A leucine on a helix of hydrogenase 2 maturation peptidase, from Pseudomonadota, is the landmark of this binding site, with hydrophobic side chains of a 63-residue minibinder gathered around it. All the structures and binding outcomes described here come from computation, and none has been measured.

Target sequence: MTGIPDRNPAPRILVLGLGNILLSDEGVGARLAARLARDFSFDGNVEVIDGGTSGMELLEPIAECDVLIVVDAVKTGKAPGTLVRLTGNAVPAFFMNKVSPHQVALSDVLASLRLTGEYPGEVIIHGIEPESLATGLELTHTVGARRDELLANVLEDLERLGHRPRRFTPHSSAA

Starting binder sequence: MTKQEYFEEVVRRFKAARKANGGKPFSESSPEYVDLFNQLVDIYYTQFREKKLKELGLSPEDQ

Predicted structure:
């Protein structure tokens, strides 16, 4: 079998939230992944990973998925708080102008998977322009005000890909 | 060995090293696996830069 296996009912999707939660808006992706994993379930093969600032550890999860959805703070020259959705050829072009170590690591992982033939069939970046990358444990108001819309955009792609989200009551225990 | 044969050998060795790694954390990965990963990354970005320059009508030799 090549590409997406016909034997599976729906594509395997990895939602990967990235960024350092100690650097204000840089943590937005990791925070959104944690929120997705905490508050939602899906009808299919959807995995949500809070990848933080992971590097080569991401090779196996990414190689095993059909669709990769990345959530991260991204600088594309637009105003802080601007939401962006990058697909297709825009994805490698974005990584040529990467701004953080975790974006370098992801770029390197994806590059290696292109050469091994294990690059996902689709890669989508859901980004938001940061206002602050200074040390801090909270999102800026500008970025924080867009969290629900960013989440909705990710959920919209999951629904397009055949994975209807179901909200459930979060457990009270913390890990 | 041609350049293409070299690239194919690096890919083959990387896949084998990754399989032998068995999904171990990065901190437990062999130096060979890490080195092959870095070689693949270098190969990819060299090819990508060459392709991008060509699409723009630029060449390293034209500099």
């Amino acid at each position: 079998m090549t590409g997406i296996p016909d034997r599976n009912p729906a594509p395997r999707i990895l939602v990967l939230g990235l960024g350092n939660i100690l650097l204000s808006d840089e943590g937005v992706g990791a925070r959104l992944a944690a929120r997705l994993a905490r508050d939602f379930s899906f009808d299919g093969n959807v995995e949500v990973i809070d990848g933080g600032t992971s590097g080569m550890e991401l090779l196996e999860p990414i190689a095993e998925c059909d669709v990769l959805i990345v959530v991260d703070a991204v600088k594309t020259g637009k105003a802080p708080g601007t939401l962006v959705r990058l697909t297709g050829n825009a994805v490698p072009a974005f990584f040529m102008n990467k701004v953080s170590p975790h974006q370098v690591a992801l770029s390197d992982v994806l590059a290696s998977l292109r050469l091994t033939g294990e690059y996902p069939g689709e890669v989508i970046i859901h980004g938001i322009e940061p206002e602050s990358l200074a040390t801090g444990l909270e999102l800026t108001h500008t970025v924080g005000a867009r969290r629900d819309e960013l989440l909705a955009n990710v959920l919209e792609d999951l629904e397009r890909l055949g994975h209807r989200p179901r909200r459930f009551t979060p457990h009270s225990s913390a890990a | 060995m041609t350049k293409q044969e070299y690239f194919e050998e690096v890919v083959r060795r990387f896949k084998a090293a990754r399989k032998a790694n068995g999904g171990k954390p990065f901190s437990e990965s062999s130096p060979e696996y890490v080195d092959l990963f870095n070689q693949l990354v270098d190969i990819y970005y060299t090819q990508f830069r060459e392709k991008k320059l060509k699409e723009l009508g630029l060449s390293p030799e034209d500099q």

That leucine is the target's Leu115. The binder's second helix lies along the target stretch from Ser107 to Leu115, while its first helix faces the target's Thr116 and Glu60. Each mutant carries one substitution in the binder and is compared with the template, meaning the best design so far.

## Tyrosine 44 to valine

In terms of binding, is tyrosine 44 to valine an improvement or a regression?

Result: A predicted regression. Tyr44, on the second helix, rests against the target's Ala111, Arg114 and Leu115. The mutant cannot be placed reliably, but a short valine probably cannot cover the surface that the ring does. Tyr44 stays.

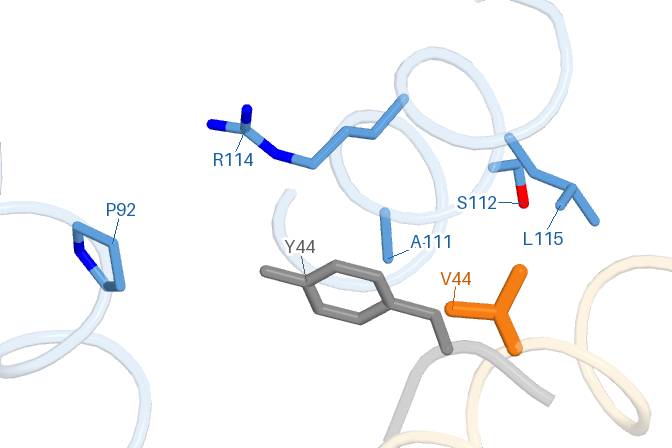
Tyrosine 44 to valine, with the old side chain gray, the new one orange and target residues, including Ala111, Arg114 and Leu115, blue. Each close-up shows one of several predicted models, with close polar atoms joined by dashes; the text goes by what most predictions agree on, which may be fewer bonds.

## Isoleucine 43 to glutamate

Would you expect isoleucine 43 to glutamate to loosen the binder's hold?

Result: Yes, the modelled hold loosens greatly. Ile43, also on the second helix, touches the target's Leu115. No dependable structure emerges for the mutant; the likely cost is a charge that must give up water to sit against a nonpolar side chain.

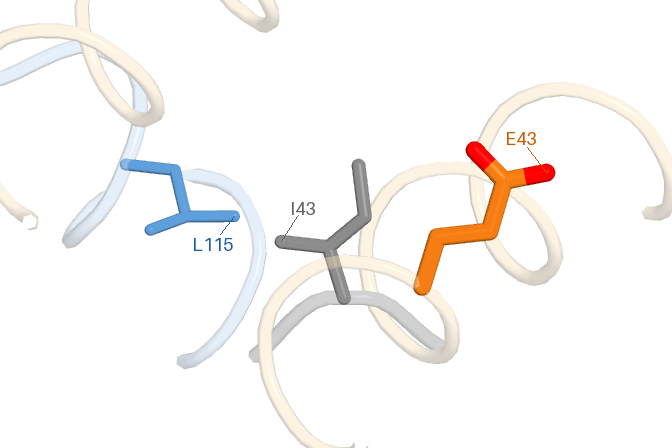
Isoleucine 43 to glutamate, overlaid on the template's pose beside target Leu115.

## Leucine 58 to glutamate

How does leucine 58 to glutamate look for binding?

Result: Unremarkable, with predicted binding about the same. In this loop near the binder's end, neither residue keeps contact with the target, which may explain why a charge is tolerated. Elsewhere, binder Val11 settles against target Thr116, but the substitution is not kept.

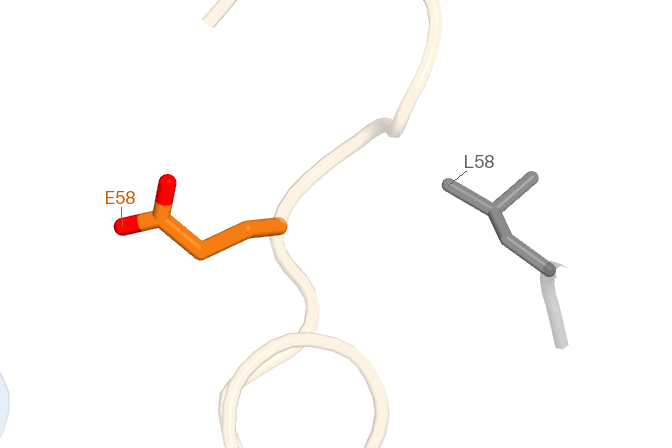
Leucine 58 to glutamate, with the template overlaid on the new pose and no target residue near enough to draw.

## Arginine 18 to tyrosine

Is arginine 18 to tyrosine an improvement on the template or a regression?

Result: A large regression in predicted binding. From the first helix, Arg18 forms salt bridges with the target's Glu60 and Glu118. The mutant's placement is uncertain, but a neutral tyrosine cannot pair with those negative charges, a plausible cause of the loss.

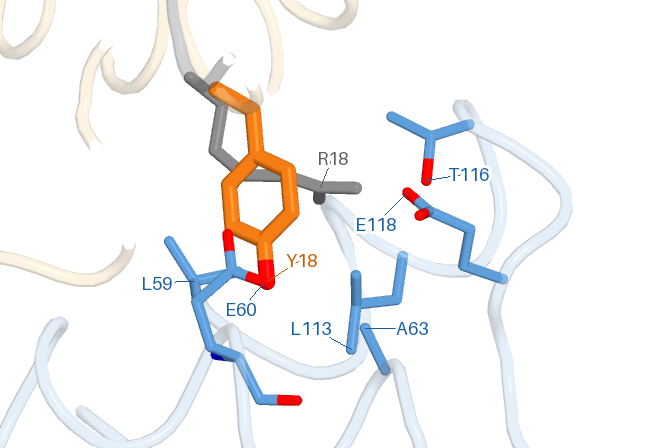
Arginine 18 to tyrosine, overlaid on the template's pose near target Glu60 and Glu118.

## Valine 11 to tryptophan

Would valine 11 to tryptophan weaken the binder's grip?

Result: Yes, the computed grip is far weaker. Val11, on the first helix, only grazes the target's Leu115 and Thr116. Light contact need not mean spare room: tryptophan may be too bulky here, although there is no trustworthy pose to confirm it.

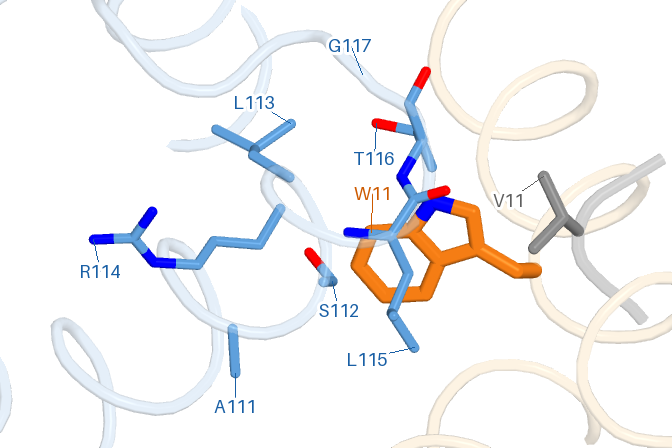
Valine 11 to tryptophan, overlaid on the template's pose near target Leu115 and Thr116.

## Valine 41 to tyrosine

What is the outlook for binding with valine 41 to tyrosine?

Result: Poor; predicted binding deteriorates sharply. Val41 sits on the second helix against the target's Asp108. The mutant's contacts are unresolved, but a large ring in place of compact valine could prop the two helices apart.

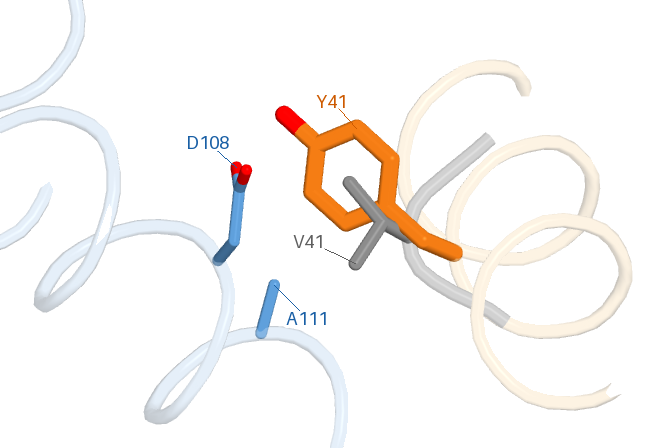
Valine 41 to tyrosine, overlaid on the template's pose beside target Asp108 and Ala111.

## Arginine 18 to threonine

For binding, is arginine 18 to threonine a step forward or back?

Result: A long step back in the prediction, with no reliable bound structure. Threonine has neither the length nor the charge to bridge to the target's Glu60 and Glu118. Since both a large and a small neutral residue fare badly, the missing charge is the likelier explanation.

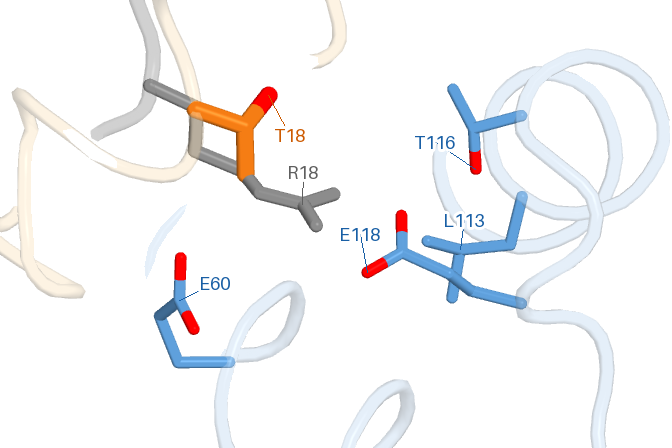
Arginine 18 to threonine, overlaid on the template's pose near target Glu60 and Glu118.

## Phenylalanine 37 to valine

Would you expect phenylalanine 37 to valine to loosen the hold on the target?

Result: Yes, it is predicted to loosen. From the second helix, Phe37 reaches the target's Met56 and Leu59 on one side and Asp108, Val109 and Ser112 on the other. Valine presumably leaves much of that space empty, though its position is uncertain. The starting design is still the template.

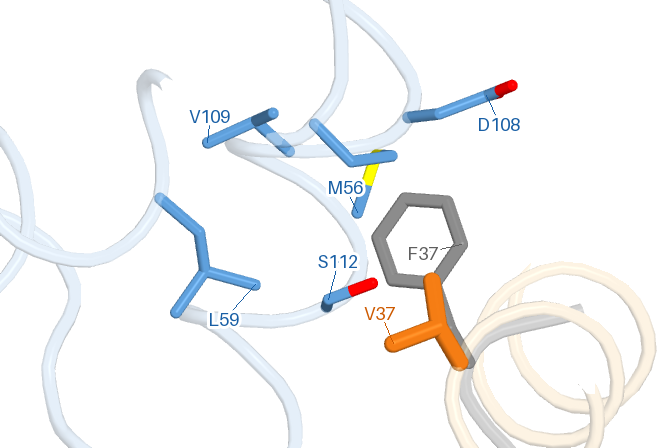
Phenylalanine 37 to valine among target Met56, Leu59, Asp108, Val109 and Ser112.

## Phenylalanine 48 to arginine

How does phenylalanine 48 to arginine look for binding?

Result: Promising: predicted binding improves. Phe48, late in the second helix, lies against the target's Pro92 and Met96, whereas arginine only brushes these and Ala93. Binder Val11 also gains contact with target Thr116. The contacts do not clearly explain the gain, though a polar residue may suit this edge of the site. Arg48 joins the template.

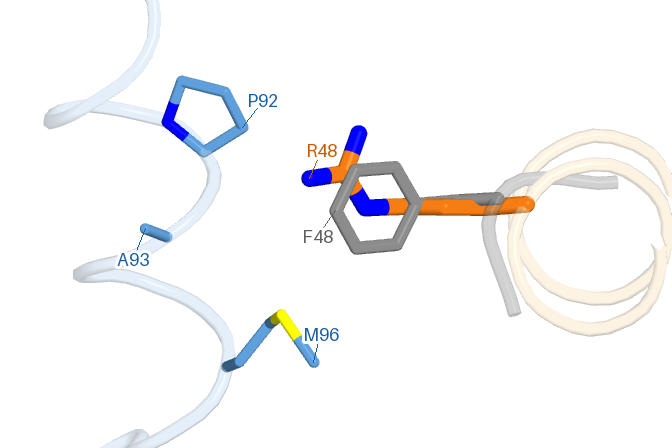
Phenylalanine 48 to arginine beside target Pro92, Ala93 and Met96.

## Tyrosine 44 to isoleucine

In terms of binding, is tyrosine 44 to isoleucine an improvement or a regression?

Result: A computed regression. Isoleucine still meets the target's Ala111 and Leu115 but trades Arg114 for Ser112, and the binder shifts. Its Arg18 gains contacts, including a salt bridge to target Glu64, while its Phe37 loses target Asp108, Val109 and Ser112. The tyrosine ring may therefore help seat the whole helix, and it stays.

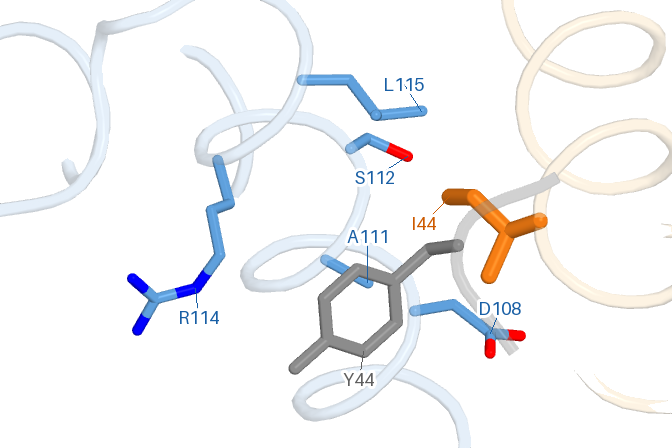
Tyrosine 44 to isoleucine near target Ala111, Ser112, Arg114 and Leu115.

## Tyrosine 45 to phenylalanine

Should tyrosine 45 to phenylalanine loosen the binder's hold?

Result: No, the predicted hold is about the same. Removing the hydroxyl from this second-helix residue costs a hydrogen bond to target Ser107, while the ring remains against target Ala111. That bond seems to add little, perhaps because water can replace it. The template keeps Tyr45.

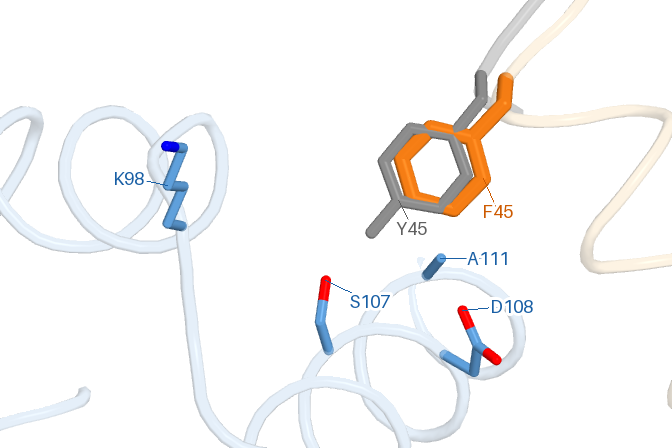
Tyrosine 45 to phenylalanine near target Lys98, Ser107 and Ala111.

## Tyrosine 33 to phenylalanine

How does binding look with tyrosine 33 to phenylalanine?

Result: Unremarkable, with modelled binding on par. Tyr33, on the second helix, leans on the target's Met56; phenylalanine merely skims nearby Leu59. Binder Val11 and Phe37 also lose touch with target Thr116 and Leu59, respectively. Why these losses cost so little is unclear. Tyr33 stays.

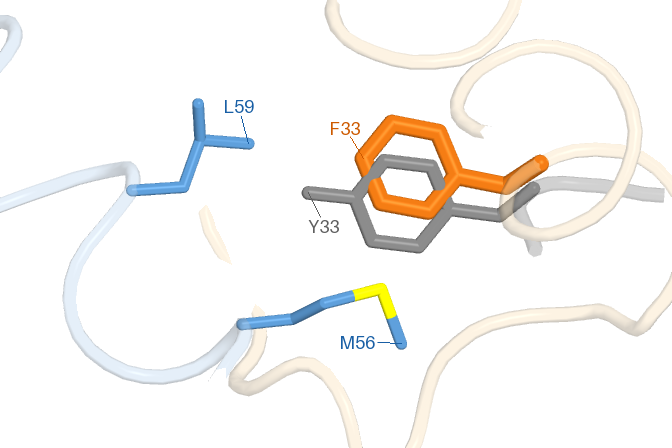
Tyrosine 33 to phenylalanine beside target Met56 and Leu59.

## Glycine 22 to arginine

Is glycine 22 to arginine an improvement or a regression relative to the template?

Result: An improvement in predicted binding. Gly22, in the loop between the binder's helices, has no lasting target contact. Arginine reaches out to form salt bridges with the target's Glu60 and Glu64, and binder Tyr33 gains target Leu59. Added positive charge at an acidic patch is the probable benefit. Arg22 is carried forward.

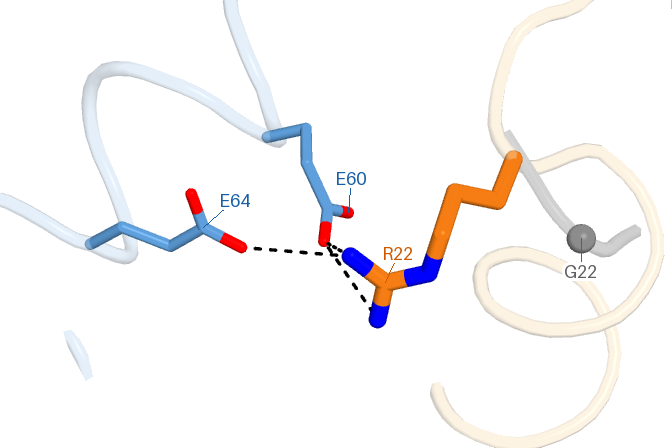
Glycine 22 to arginine near target Glu60 and Glu64.

## Arginine 18 to serine

With Arg22 in the binder, would you expect arginine 18 to serine to loosen its hold?

Result: Yes, the predicted hold loosens severely. The bridges from position 18 to target Glu60 and Glu118 vanish, and serine finds no stable partner. The binder shifts, losing contacts that include a backbone hydrogen bond from its Phe26 to target Glu57. Arg22 apparently cannot stand in for Arg18.

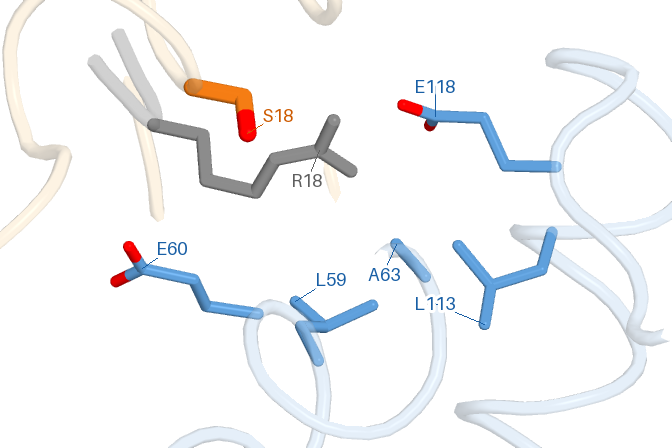
Arginine 18 to serine near target Leu59, Glu60 and Glu118.

## Phenylalanine 14 to valine

How does phenylalanine 14 to valine look for binding?

Result: Poor; computed binding falls steeply. Phe14, on the first helix, spans the target's Leu59 and Thr116, while valine scarcely reaches Thr116. Some contacts appear elsewhere, but binder Arg18 loses its bridge to target Glu60, and binder Val11 and Tyr33 lose target Thr116 and Met56, respectively. The ring probably both fills space and steadies its neighbours.

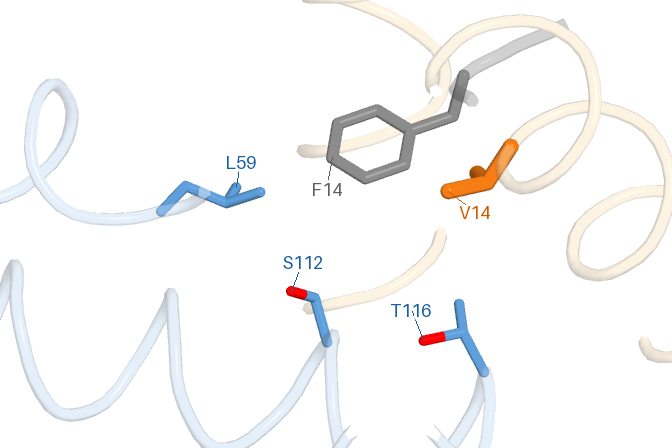
Phenylalanine 14 to valine beside target Leu59, Ser112 and Thr116.

## Tyrosine 44 to methionine

Does tyrosine 44 to methionine improve binding or set it back?

Result: A large predicted setback. Methionine is long and hydrophobic, yet the mutant finds no convincing pose. Taken with valine and isoleucine, this suggests that the target's Ala111, Arg114 and Leu115 favor tyrosine's broad, rigid ring over hydrophobicity alone.

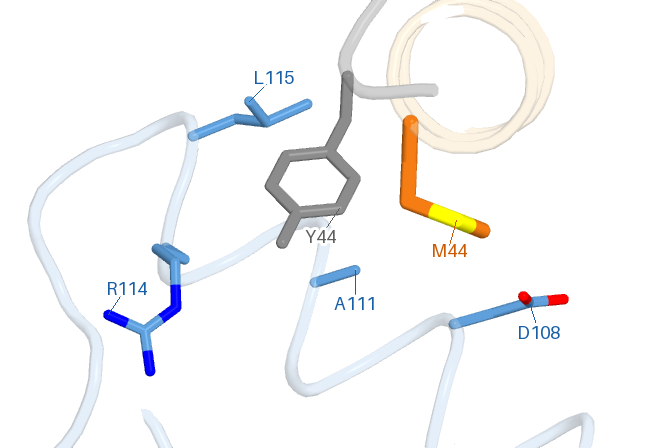
Tyrosine 44 to methionine near target Ala111, Arg114 and Leu115.

## Serine 29 to tyrosine

Would you expect serine 29 to tyrosine to loosen the binder's grip?

Result: No, it tightens the modelled grip. Ser29, in the connecting loop, makes no consistent target contact, and tyrosine only just reaches the target's Glu60. Binder Arg18 also comes to rest on target Leu59. These small changes leave the gain largely unexplained. Tyr29 enters the template.

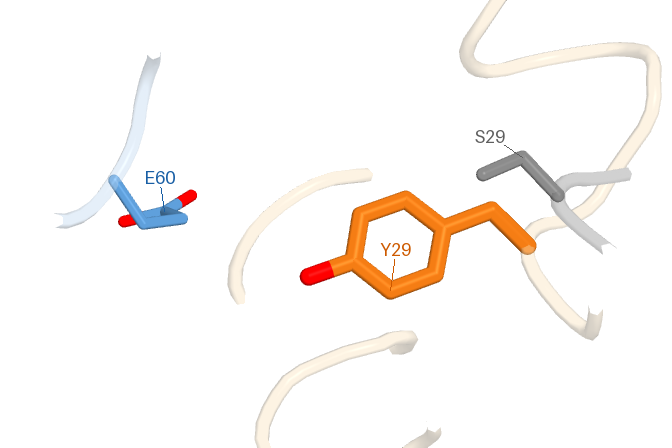
Serine 29 to tyrosine near target Glu60.

## Phenylalanine 37 to tyrosine

What is the outlook for binding with phenylalanine 37 to tyrosine?

Result: Unremarkable, with predicted binding essentially unchanged. Tyrosine preserves the ring's contacts and adds a hydrogen bond to the backbone of target Val109. The bond may only repay the cost of burying a hydroxyl. Either ring appears to fill this space better than valine, and Phe37 stays.

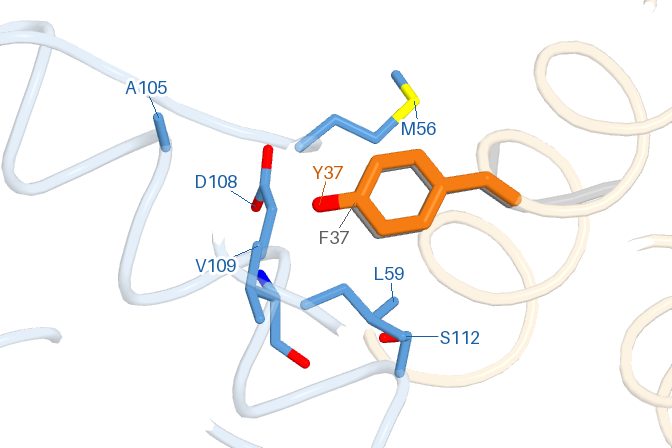
Phenylalanine 37 to tyrosine among target Met56, Leu59, Asp108, Val109 and Ser112.

## Phenylalanine 26 to proline

In terms of binding, is phenylalanine 26 to proline an improvement or a regression?

Result: A predicted improvement. Phe26, in the connecting loop, lies against the target's Met56 and Glu57. Proline keeps only a glancing contact with Glu57, and binder Val34 loses target Met56. Contacts do not account for this outcome; proline's restricted backbone may hold the loop in a useful shape. Pro26 is kept.

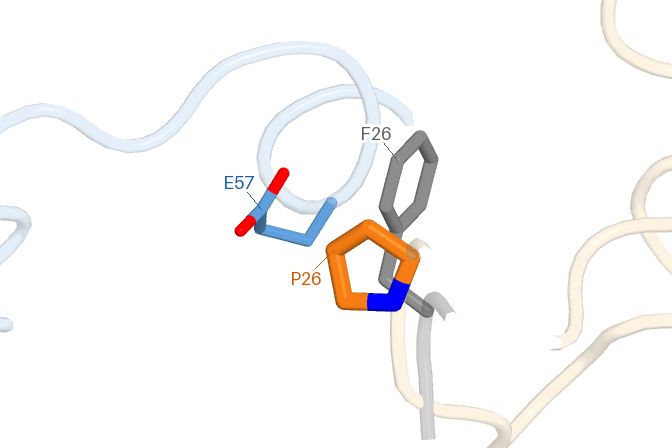
Phenylalanine 26 to proline near target Glu57, with the template overlaid on the new pose.

## What the target wants

The best design combines phenylalanine 48 to arginine, glycine 22 to arginine, serine 29 to tyrosine and phenylalanine 26 to proline. Its predicted binding is far better than that of the start, and its interface is modelled with confidence.

Final binder sequence: MTKQEYFEEVVRRFKAARKANRGKPPSEYSPEYVDLFNQLVDIYYTQRREKKLKELGLSPEDQ

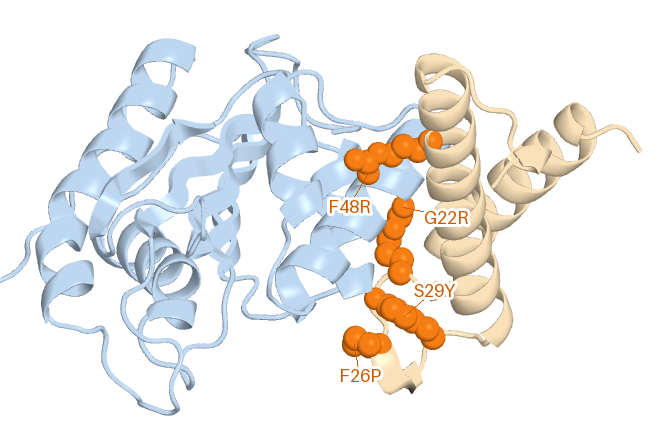
The final complex, with the target pale blue, the binder pale orange and side chains that differ from the start as orange spheres.

The predictions favor an aromatic core on the binder: Phe14 against target Leu59 and Thr116, phenylalanine or tyrosine at 37 between target Met56 and Ser112, and Tyr44 across target Ala111, Arg114 and Leu115. Every nonaromatic replacement tried at these positions lowers predicted binding. Around the rings, the predictions favor compact valines at 11 and 41 over bulky aromatics, and nonpolar Ile43 over a negative charge beside target Leu115.

At the target's acidic patch, they favor long, positive side chains. In the final model, binder Arg18 pairs with target Glu118 and binder Arg22 with target Glu60. Neutral replacements for Arg18 are best avoided, since large and small ones alike carry a heavy predicted cost.

The edges allow more freedom, and the hydroxyls of binder Tyr33 and Tyr45 each appear dispensable. Here the predictions favor Pro26 in the loop, Tyr29, which ends up against target Met56, and Arg48 beside target Met96. Overall, they favor varying the loop and rim while preserving the central rings, their compact neighbours and the charge at position 18.